Scientist: The target is membrane-anchored ubiquitin-fold protein 6 from Arabidopsis thaliana: MAGEEDWIELKFRLADGTDIGPSKYNQSMTVSSLKEKLISQWPKDKENTPKTVNDMKLINAGKILENNRTLAESRLPVCELPGMIITMHIVLRLPTLDKKSEKLQNDPPMKNRCVC

The starting antibody Fv is: VH: EVQLVESGGGLVQPGGSLRLSCAASGFTLSDFDMNWVRQAPGKGLEWVGEILDGDPSPTTHYAESVKGRFTISRDDSKNSLYLQMNSLKTEDTAVYYCARIDNWIFPNLSEELNKQPWGQGTTVTVSS VL: DIVMTQTPLSLSVTPGQPASISCKSSQSLLSYLGVTALNWVLQKPGQSPQRLIYEASKRSSGVPDRFSGSGSGTDFTLKISRVEAEDVGVYYCMQLLSLPTFGQGTKLEIK

Here is the predicted structure of the unmutated complex.
């Protein structure tokens, strides 16, 4: 029961009216980690997967969720009713520079640069 | 309420530098894409550049006419946007506006999220 | 850069009559997310610009329903069904698909 209270069920509404989820997420997860998970699990039948956390906003009750906060800190309406699913809206960034990748740096990211 | 106020305009000689400020109130500036737009006397609007929302290293983009000379930055602790203008030319003479112009596909969830405020503008004159 | 071309550049209209402003882009403004990245902006005399229309056809909050936007791809139109004295100013189309660019502006005057 205590572990179950740490989990919330979220559904994500896209601009086209379709949904991702619902699925359960731990409330200790940061908003940025949630966005990374959504990007990694983006439905393959959807065109144009967002590329980074900064290309996505999550909105609940008219408020933009902050990347650095946990879901618990985001004051979601975690529920008074069993089985309640919280709906978030996913807002995606339009591309802002068609030519910015034209002169991308030649070095790919190297895994051996991690701070560990 | 949502408001943007520019300052820092003035008279400067060609080759000089000037820093414009834009103070935001009623919203968290770093949650939105912010823009500078200018208007030369008697002319139309010209986009100058943008700073995208994002942490910790926000992406910036510039119009070709100012690239390499102008730099956009923000200070989240002051909720303020800046435009550093270097190597100024007479054709940079304009009223400079800061504006919230988002590149997001916002659903109609909230009018506040769909607002695109512009400041009142600050005048930059580049003249000998 | 995407070039935005407005016609006419100046328009003189008798109050109560309709007005129509055309905007053409050098390439399609339909994003791969299915949204048309075109705004219409009005700058009234002595004022800062304000957005009238976004996504080619959606009115911003507080914009009267006599304003309508239409078009797709590269051809767009702003219409005012019945021009009023308060509608004077310069109208700009603006694209957001890439680095933002504006049309040259259309000055609307009352005759």
């Amino acid at each position: 029961m205590a572990g179950e209270e740490d989990w919330i069920e979220l559904k994500f509404r896209l601009a086209d009216g379709t949904d991702i989820g619902p699925s359960k997420y731990n409330q200790s997860m940061t908003v940025s980690s949630l966005k990374e998970k959504l990007i990694s699990q983006w439905p393959k039948d959807k065109e144009n997967t967002p590329k980074t956390v900064n290309d996505m906003k999550l909105i609940n009750a008219g408020k933009i969720l902050e990347n650095n906060r946990t879901l618990a800190e985001s004051r979601l309406p975690v529920c008074e009713l069993p089985g309640m699913i919280i709906t978030m809206h996913i807002v995606l960034r339009l591309p802002t520079l068609d030519k910015k990748s034209e002169k991308l740096q030649n070095d790919p990211p190297m895994k051996n640069r991690c701070v560990c | 309420e949502v408001q943007l106020v520019e300052s820092g305009g003035g008279l400067v000689q060609p080759g000089g530098s000037l820093r414009l400020s834009c103070a935001a109130s009623g919203f968290t500036l770093s949650d939105f894409d912010m823009n500078w737009v200018r208007q030369a006397p008697g002319k139309g609007l010209e986009w100058v550049g943008e700073i995208l929302d994002g942490d910790p290293s926000p992406t910036t983009h510039y119009a070709e006419s100012v690239k390499g000379r102008f730099t956009i930055s923000r200070d989240d602790s002051k909720n303020s946007l800046y435009l550093q203008m270097n190597s100024l030319k007479t054709e940079d003479t304009a009223v400079y506006y800061c504006a919230r112009i988002d590149n997001w596909i916002f659903p109609n969830l909230s009018e506040e999220l769909n607002k695109q405020p512009w400041g009142q503008g600050t005048t930059v004159t580049v003249s000998s | 850069d995407i070039v935005m071309t407005q016609t006419p550049l100046s328009l003189s209209v008798t109050p109560g009559q309709p007005a129509s402003i055309s905007c053409k882009s050098s390439q399609s403004l339909l994003s791969y997310l299915g949204v048309t990245a075109l705004n219409w902006v009005l700058q009234k005399p002595g004022q800062s610009p304000q957005r009238l229309i976004y996504e080619a056809s959606k009115r911003s909050s507080g914009v009267p329903d006599r304003f309508s936007g239409s078009g797709s791809g590269t051809d767009f139109t702003l219409k005012i069904s019945r021009v009023e004295a308060e509608d004077v100013g310069v109208y700009y189309c603006m694209q957001l698909l890439s680095l933002p660019t504006f049309g040259q502006g259309t000055k609307l005057e009352i005759k």

All structures and binding effects here are computed predictions, not laboratory measurements.

Numbering each chain sequentially, what does VL Y32->S do in the first round?

Colleague: Predicted affinity rises, and this becomes the template. The CDR-L1 tyrosine lies against target N48 and P95, with a backbone hydrogen bond to N48. Serine hardly reaches either, but VL S31 now meets target L94, and VL L97 meets target L97. Removing the ring may let neighbouring residues settle closer.

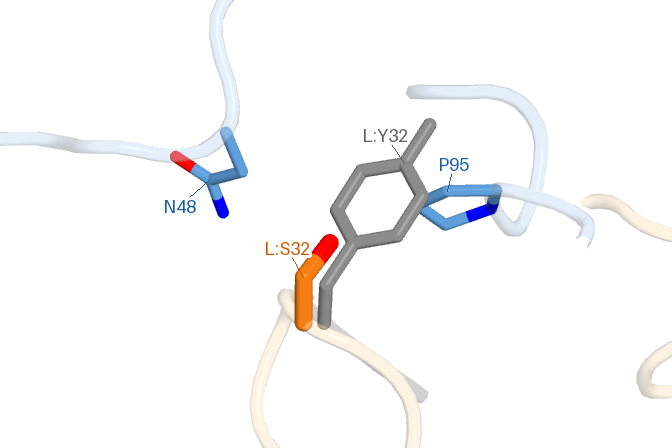
VL Y32->S, with the old side chain gray, the new one orange, and target N48 and P95 blue. Throughout, dashed lines are the polar contacts of just the one model drawn; the description keeps to bonds found in a majority of the models.

Scientist: What about VH S57->Y, in CDR-H2?

Colleague: The modelled interaction is about as strong, so the template stays. Neither residue holds a lasting contact with the target, which suggests the ring has nothing to grip.

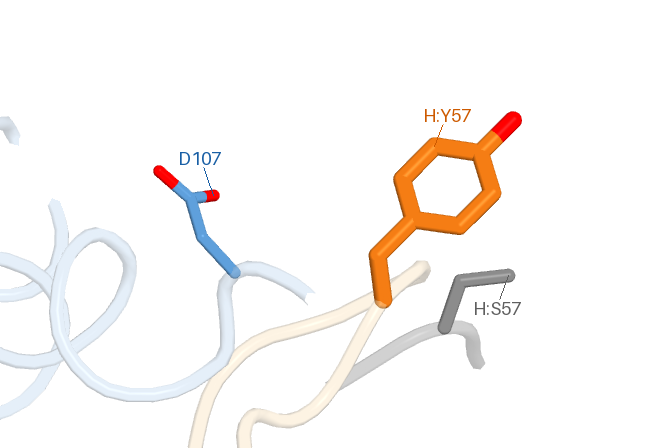
VH S57->Y, shown with target D107.

Scientist: And VH D55->E with VH F106->Y?

Colleague: There is no clear predicted change, and neither is kept. In CDR-H2, glutamate turns a glancing contact with target N54 into a backbone hydrogen bond. In CDR-H3, phenylalanine rests on target K57, I59 and V91, whereas tyrosine keeps V91 and hydrogen-bonds to K57. VH D53 loses its salt bridge to that lysine, so gains and losses may cancel.

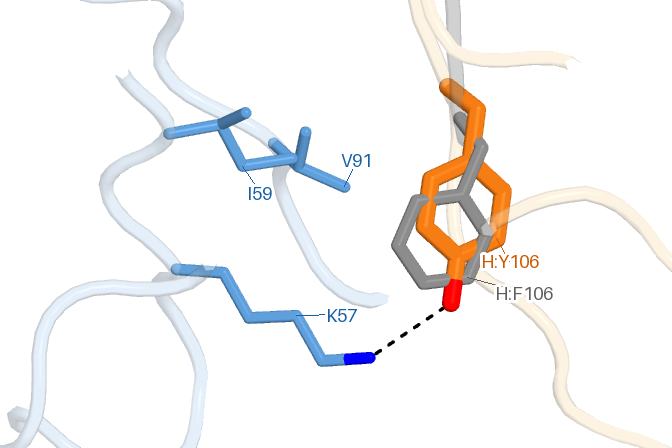
VH F106->Y beside target K57, I59 and V91.

Scientist: How do VH W104->E and VL L33->Q fare?

Colleague: They bring a predicted loss and are dropped. The CDR-H3 tryptophan spans target D55 to K57 and V91 to R93, while glutamate reaches only V91. The VL glutamine hydrogen-bonds to target N48 and trades target L92 for L94. The pose shifts, and VH N103 loses its backbone bond to target L94. A charge may suit this partly hydrophobic patch poorly, though either replacement could be responsible.

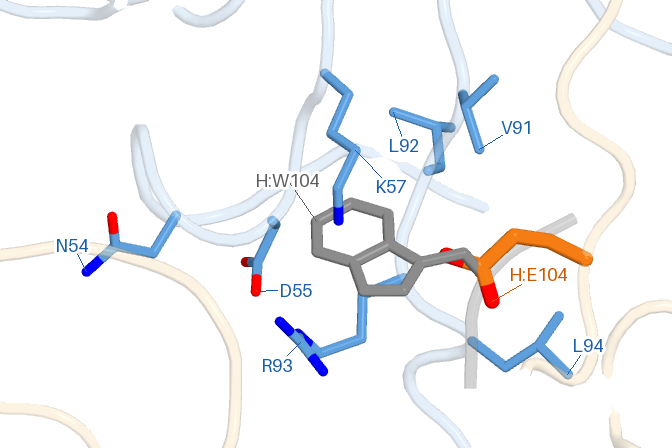
VH W104->E among target residues including K57, V91 and R93.

Scientist: Suppose VH W104->F comes with VH F106->H?

Colleague: Predicted affinity holds about level, leaving the template unchanged. Phenylalanine gives up target D55 and M56 but retains K57 and V91 to R93. Histidine loses the packing at VH 106, while framework residue VH H61 gains contact with target K100, perhaps compensating.

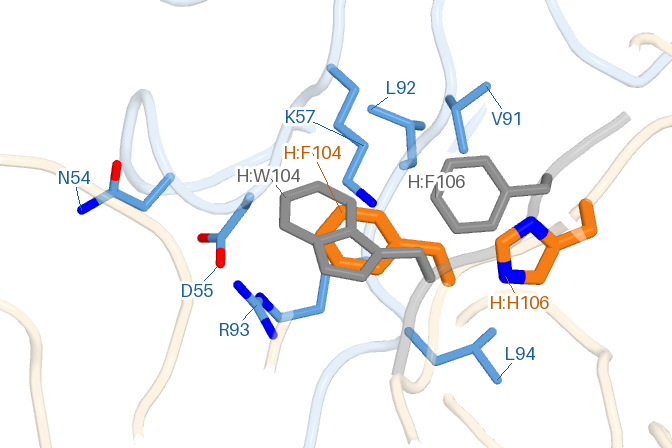
VH W104->F and F106->H, with target K57 and V91 to L94.

Scientist: What comes of VH P56->Y plus VH W104->L?

Colleague: The modelled interaction gets weaker, so both are discarded. Leucine reaches the same target residues as phenylalanine did. In CDR-H2, proline has no stable contact and tyrosine only grazes target N68. VL loses contacts with target L94 and L97. Losing either the aromatic face or proline's rigidity might matter.

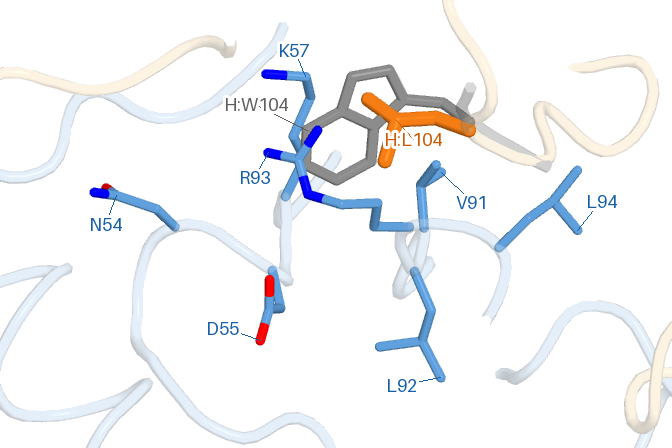
VH W104->L near target K57 and V91 to L94.

Scientist: And VH W104->F alone?

Colleague: It scores about level with the template, which keeps tryptophan. The smaller ring again covers target K57 and V91 to R93, so reaching D55 and M56 appears dispensable.

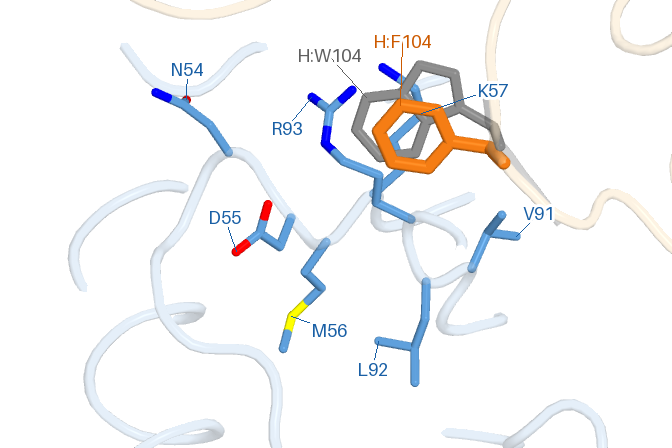
VH W104->F, with target N54 to K57 and V91 to R93.

Scientist: What happens with VH G54->Y and VL L96->W?

Colleague: There is a slight predicted gain, and both enter the template. Where the CDR-H2 glycine only brushes target N54, tyrosine lies against N54 and R93. In CDR-L3, tryptophan makes fuller contact with target L94 than leucine does. Both rings plausibly fill spare space, but their contributions cannot be separated.

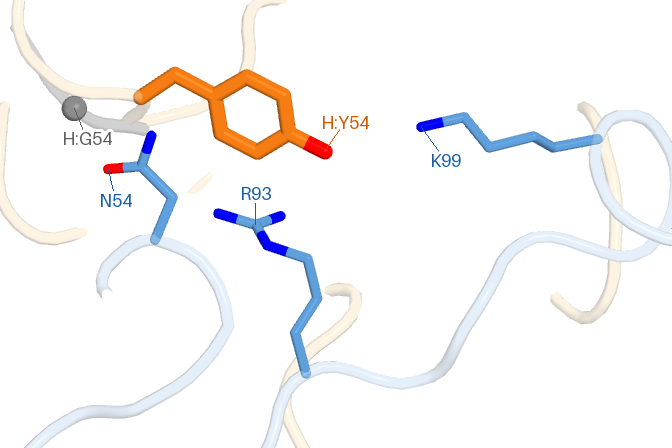
VH G54->Y alongside target N54, R93 and K99.

Scientist: How about VH F106->V with VH E112->T, both in CDR-H3?

Colleague: Expected binding is much the same, and neither carries forward. Valine lets go of target K57, I59 and V91, while VH 112 has no persistent contact either way. New contacts with target E102 and P108 may offset the lost packing.

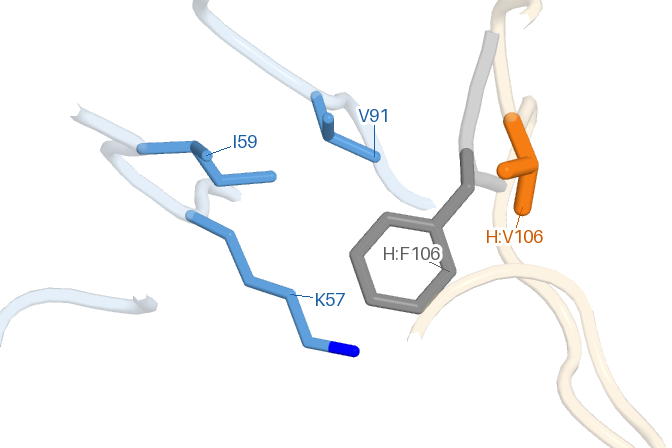
VH F106->V, with target K57, I59 and V91.

Scientist: What does VH D31->L do together with VH W104->F?

Colleague: This is expected to be a stronger binder, and it becomes the template. The CDR-H1 aspartate sits near target E66, another negative charge. Leucine packs against that glutamate and preserves both the target I64 contact and the backbone hydrogen bond to K57. Phenylalanine covers its familiar patch. Since it is neutral alone in an earlier template, relief of repulsion is a plausible contributor, but the gain belongs to the pair.

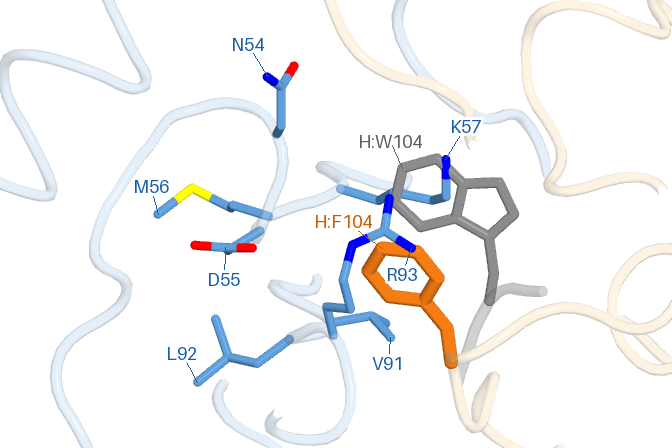
VH W104->F amid target N54 to K57 and V91 to R93.

Scientist: From there, VH F104->Q?

Colleague: Predicted affinity hardly moves, and phenylalanine stays. Glutamine keeps target V91 and adds L94, leaving K57, L92 and R93. The binder repositions, and VH N108 gains a backbone bond to target G62. That rearrangement may make up for the missing ring.

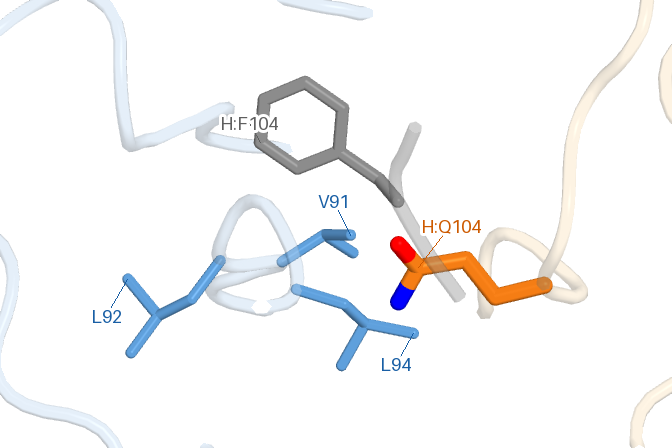
VH F104->Q near target V91, L92 and L94, with the old binder overlaid on the new pose.

Scientist: What about VH L52->V and VH D55->S, in CDR-H2?

Colleague: Predicted affinity falls sharply, and the template stands. Either residue at VH 52 only skims target R93. Aspartate at VH 55 has a backbone hydrogen bond with target N54 and another hydrogen bond to N67, and serine loses both. The salt bridge from VH D53 to target K57 also goes, although new backbone bonds form. Together, these small replacements may disturb how the loop sits.

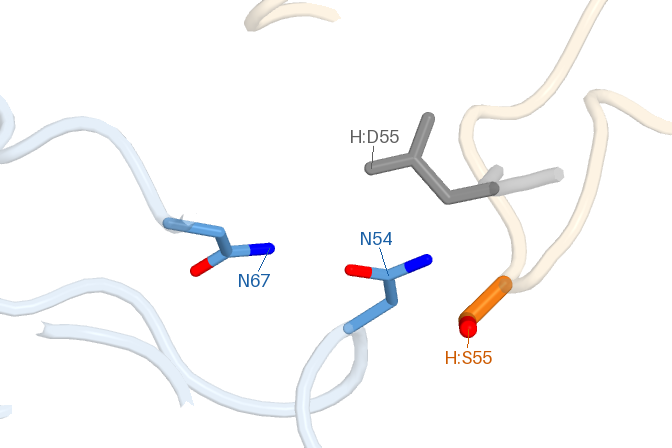
VH D55->S beside target N54 and N67.

Scientist: And VH F106->Y by itself?

Colleague: It scores about the same and is not adopted. Tyrosine retains target K57, I59 and V91, loses I64, and adds a hydrogen bond to K57. CDR-L1 meanwhile loses contacts with target N48 and L94, so an extra bond need not mean a net gain.

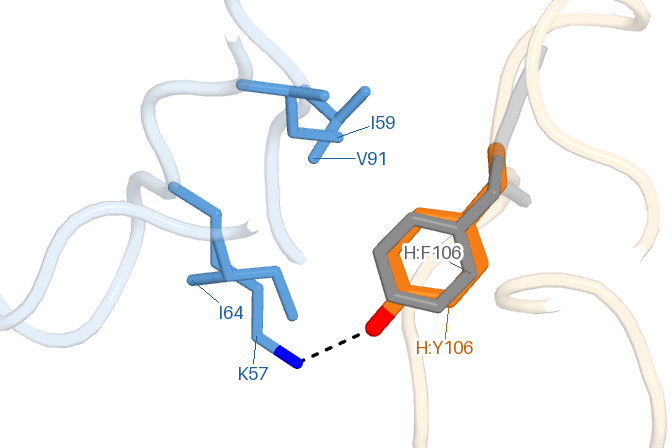
VH F106->Y among target K57, I59, I64 and V91.

Scientist: What follows from VH N103->M with VH F104->Y?

Colleague: The pair scores below the template and is set aside. Methionine preserves the backbone bond to target L94, and tyrosine keeps the ring's packing while hydrogen-bonding to target R93. Those contacts do not explain the loss, though the pose shifts and VL gives up packing against target P95 and L97.

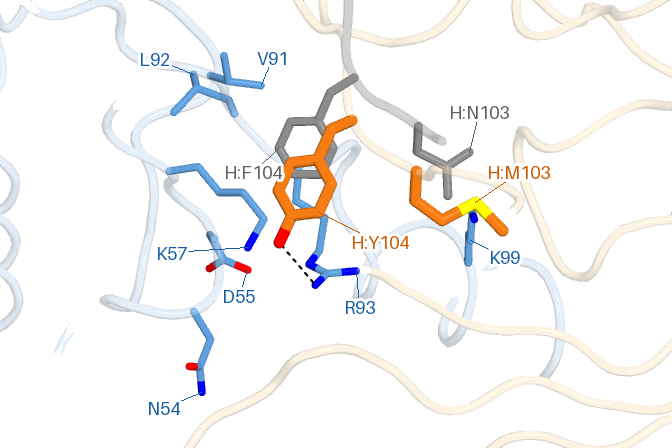
VH N103->M and F104->Y, with target residues including K57, V91 and R93.

Scientist: And VH F104->W?

Colleague: The modelled interaction gets weaker, so phenylalanine remains. Tryptophan regains target D55 and M56, but the pose moves and VH L31 leaves target E66. The two rings are level in an earlier template, so the preference seems to depend on surrounding residues, possibly VH L31.

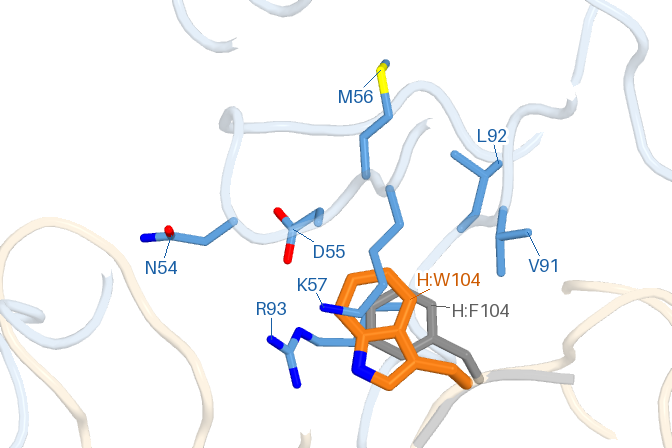
VH F104->W, with target N54 to K57 and V91 to R93.

Scientist: Which design is best overall?

Colleague: The one carrying VH D31->L, G54->Y and W104->F with VL Y32->S and L96->W. It shows a large predicted gain over the start, with moderate confidence in the modelled interface: VH: EVQLVESGGGLVQPGGSLRLSCAASGFTLSLFDMNWVRQAPGKGLEWVGEILDYDPSPTTHYAESVKGRFTISRDDSKNSLYLQMNSLKTEDTAVYYCARIDNFIFPNLSEELNKQPWGQGTTVTVSS VL: DIVMTQTPLSLSVTPGQPASISCKSSQSLLSSLGVTALNWVLQKPGQSPQRLIYEASKRSSGVPDRFSGSGSGTDFTLKISRVEAEDVGVYYCMQWLSLPTFGQGTKLEIK

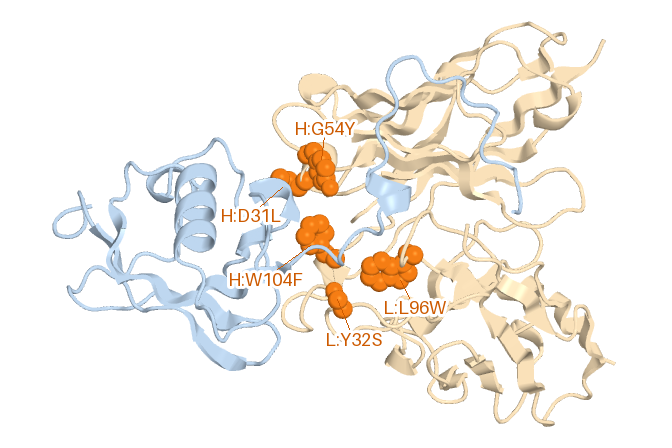
The final complex, with the target pale blue, the binder pale orange and changed side chains as orange spheres.

Scientist: So what does this target want from a binder?

Colleague: The predictions favor hydrophobic packing across target K57, I59, I64 and V91 to R93, supplied by VH F104, F106 and L113, with VH N103 bonding to the backbone of target L94. VH 106 tolerates several side chains. At VH 104, phenylalanine suits the final design, although glutamine does about as well.

Around that patch, they favor aspartates at VH 33 and 53 to pair with target R93 and K57, and at VH 55 to hydrogen-bond with target N54 and N67. Uncharged leucine at VH 31 suits the spot beside target E66 when paired with VH F104. They also favor a small residue at VL 32 and, slightly, rings at VH 54 and VL 96 together.

They disfavor tryptophan at VH 104 in the final setting. Glutamate, leucine and tyrosine there warrant caution, though each loses only alongside another replacement. Above all, they argue against shortening VH L52 and D55 together.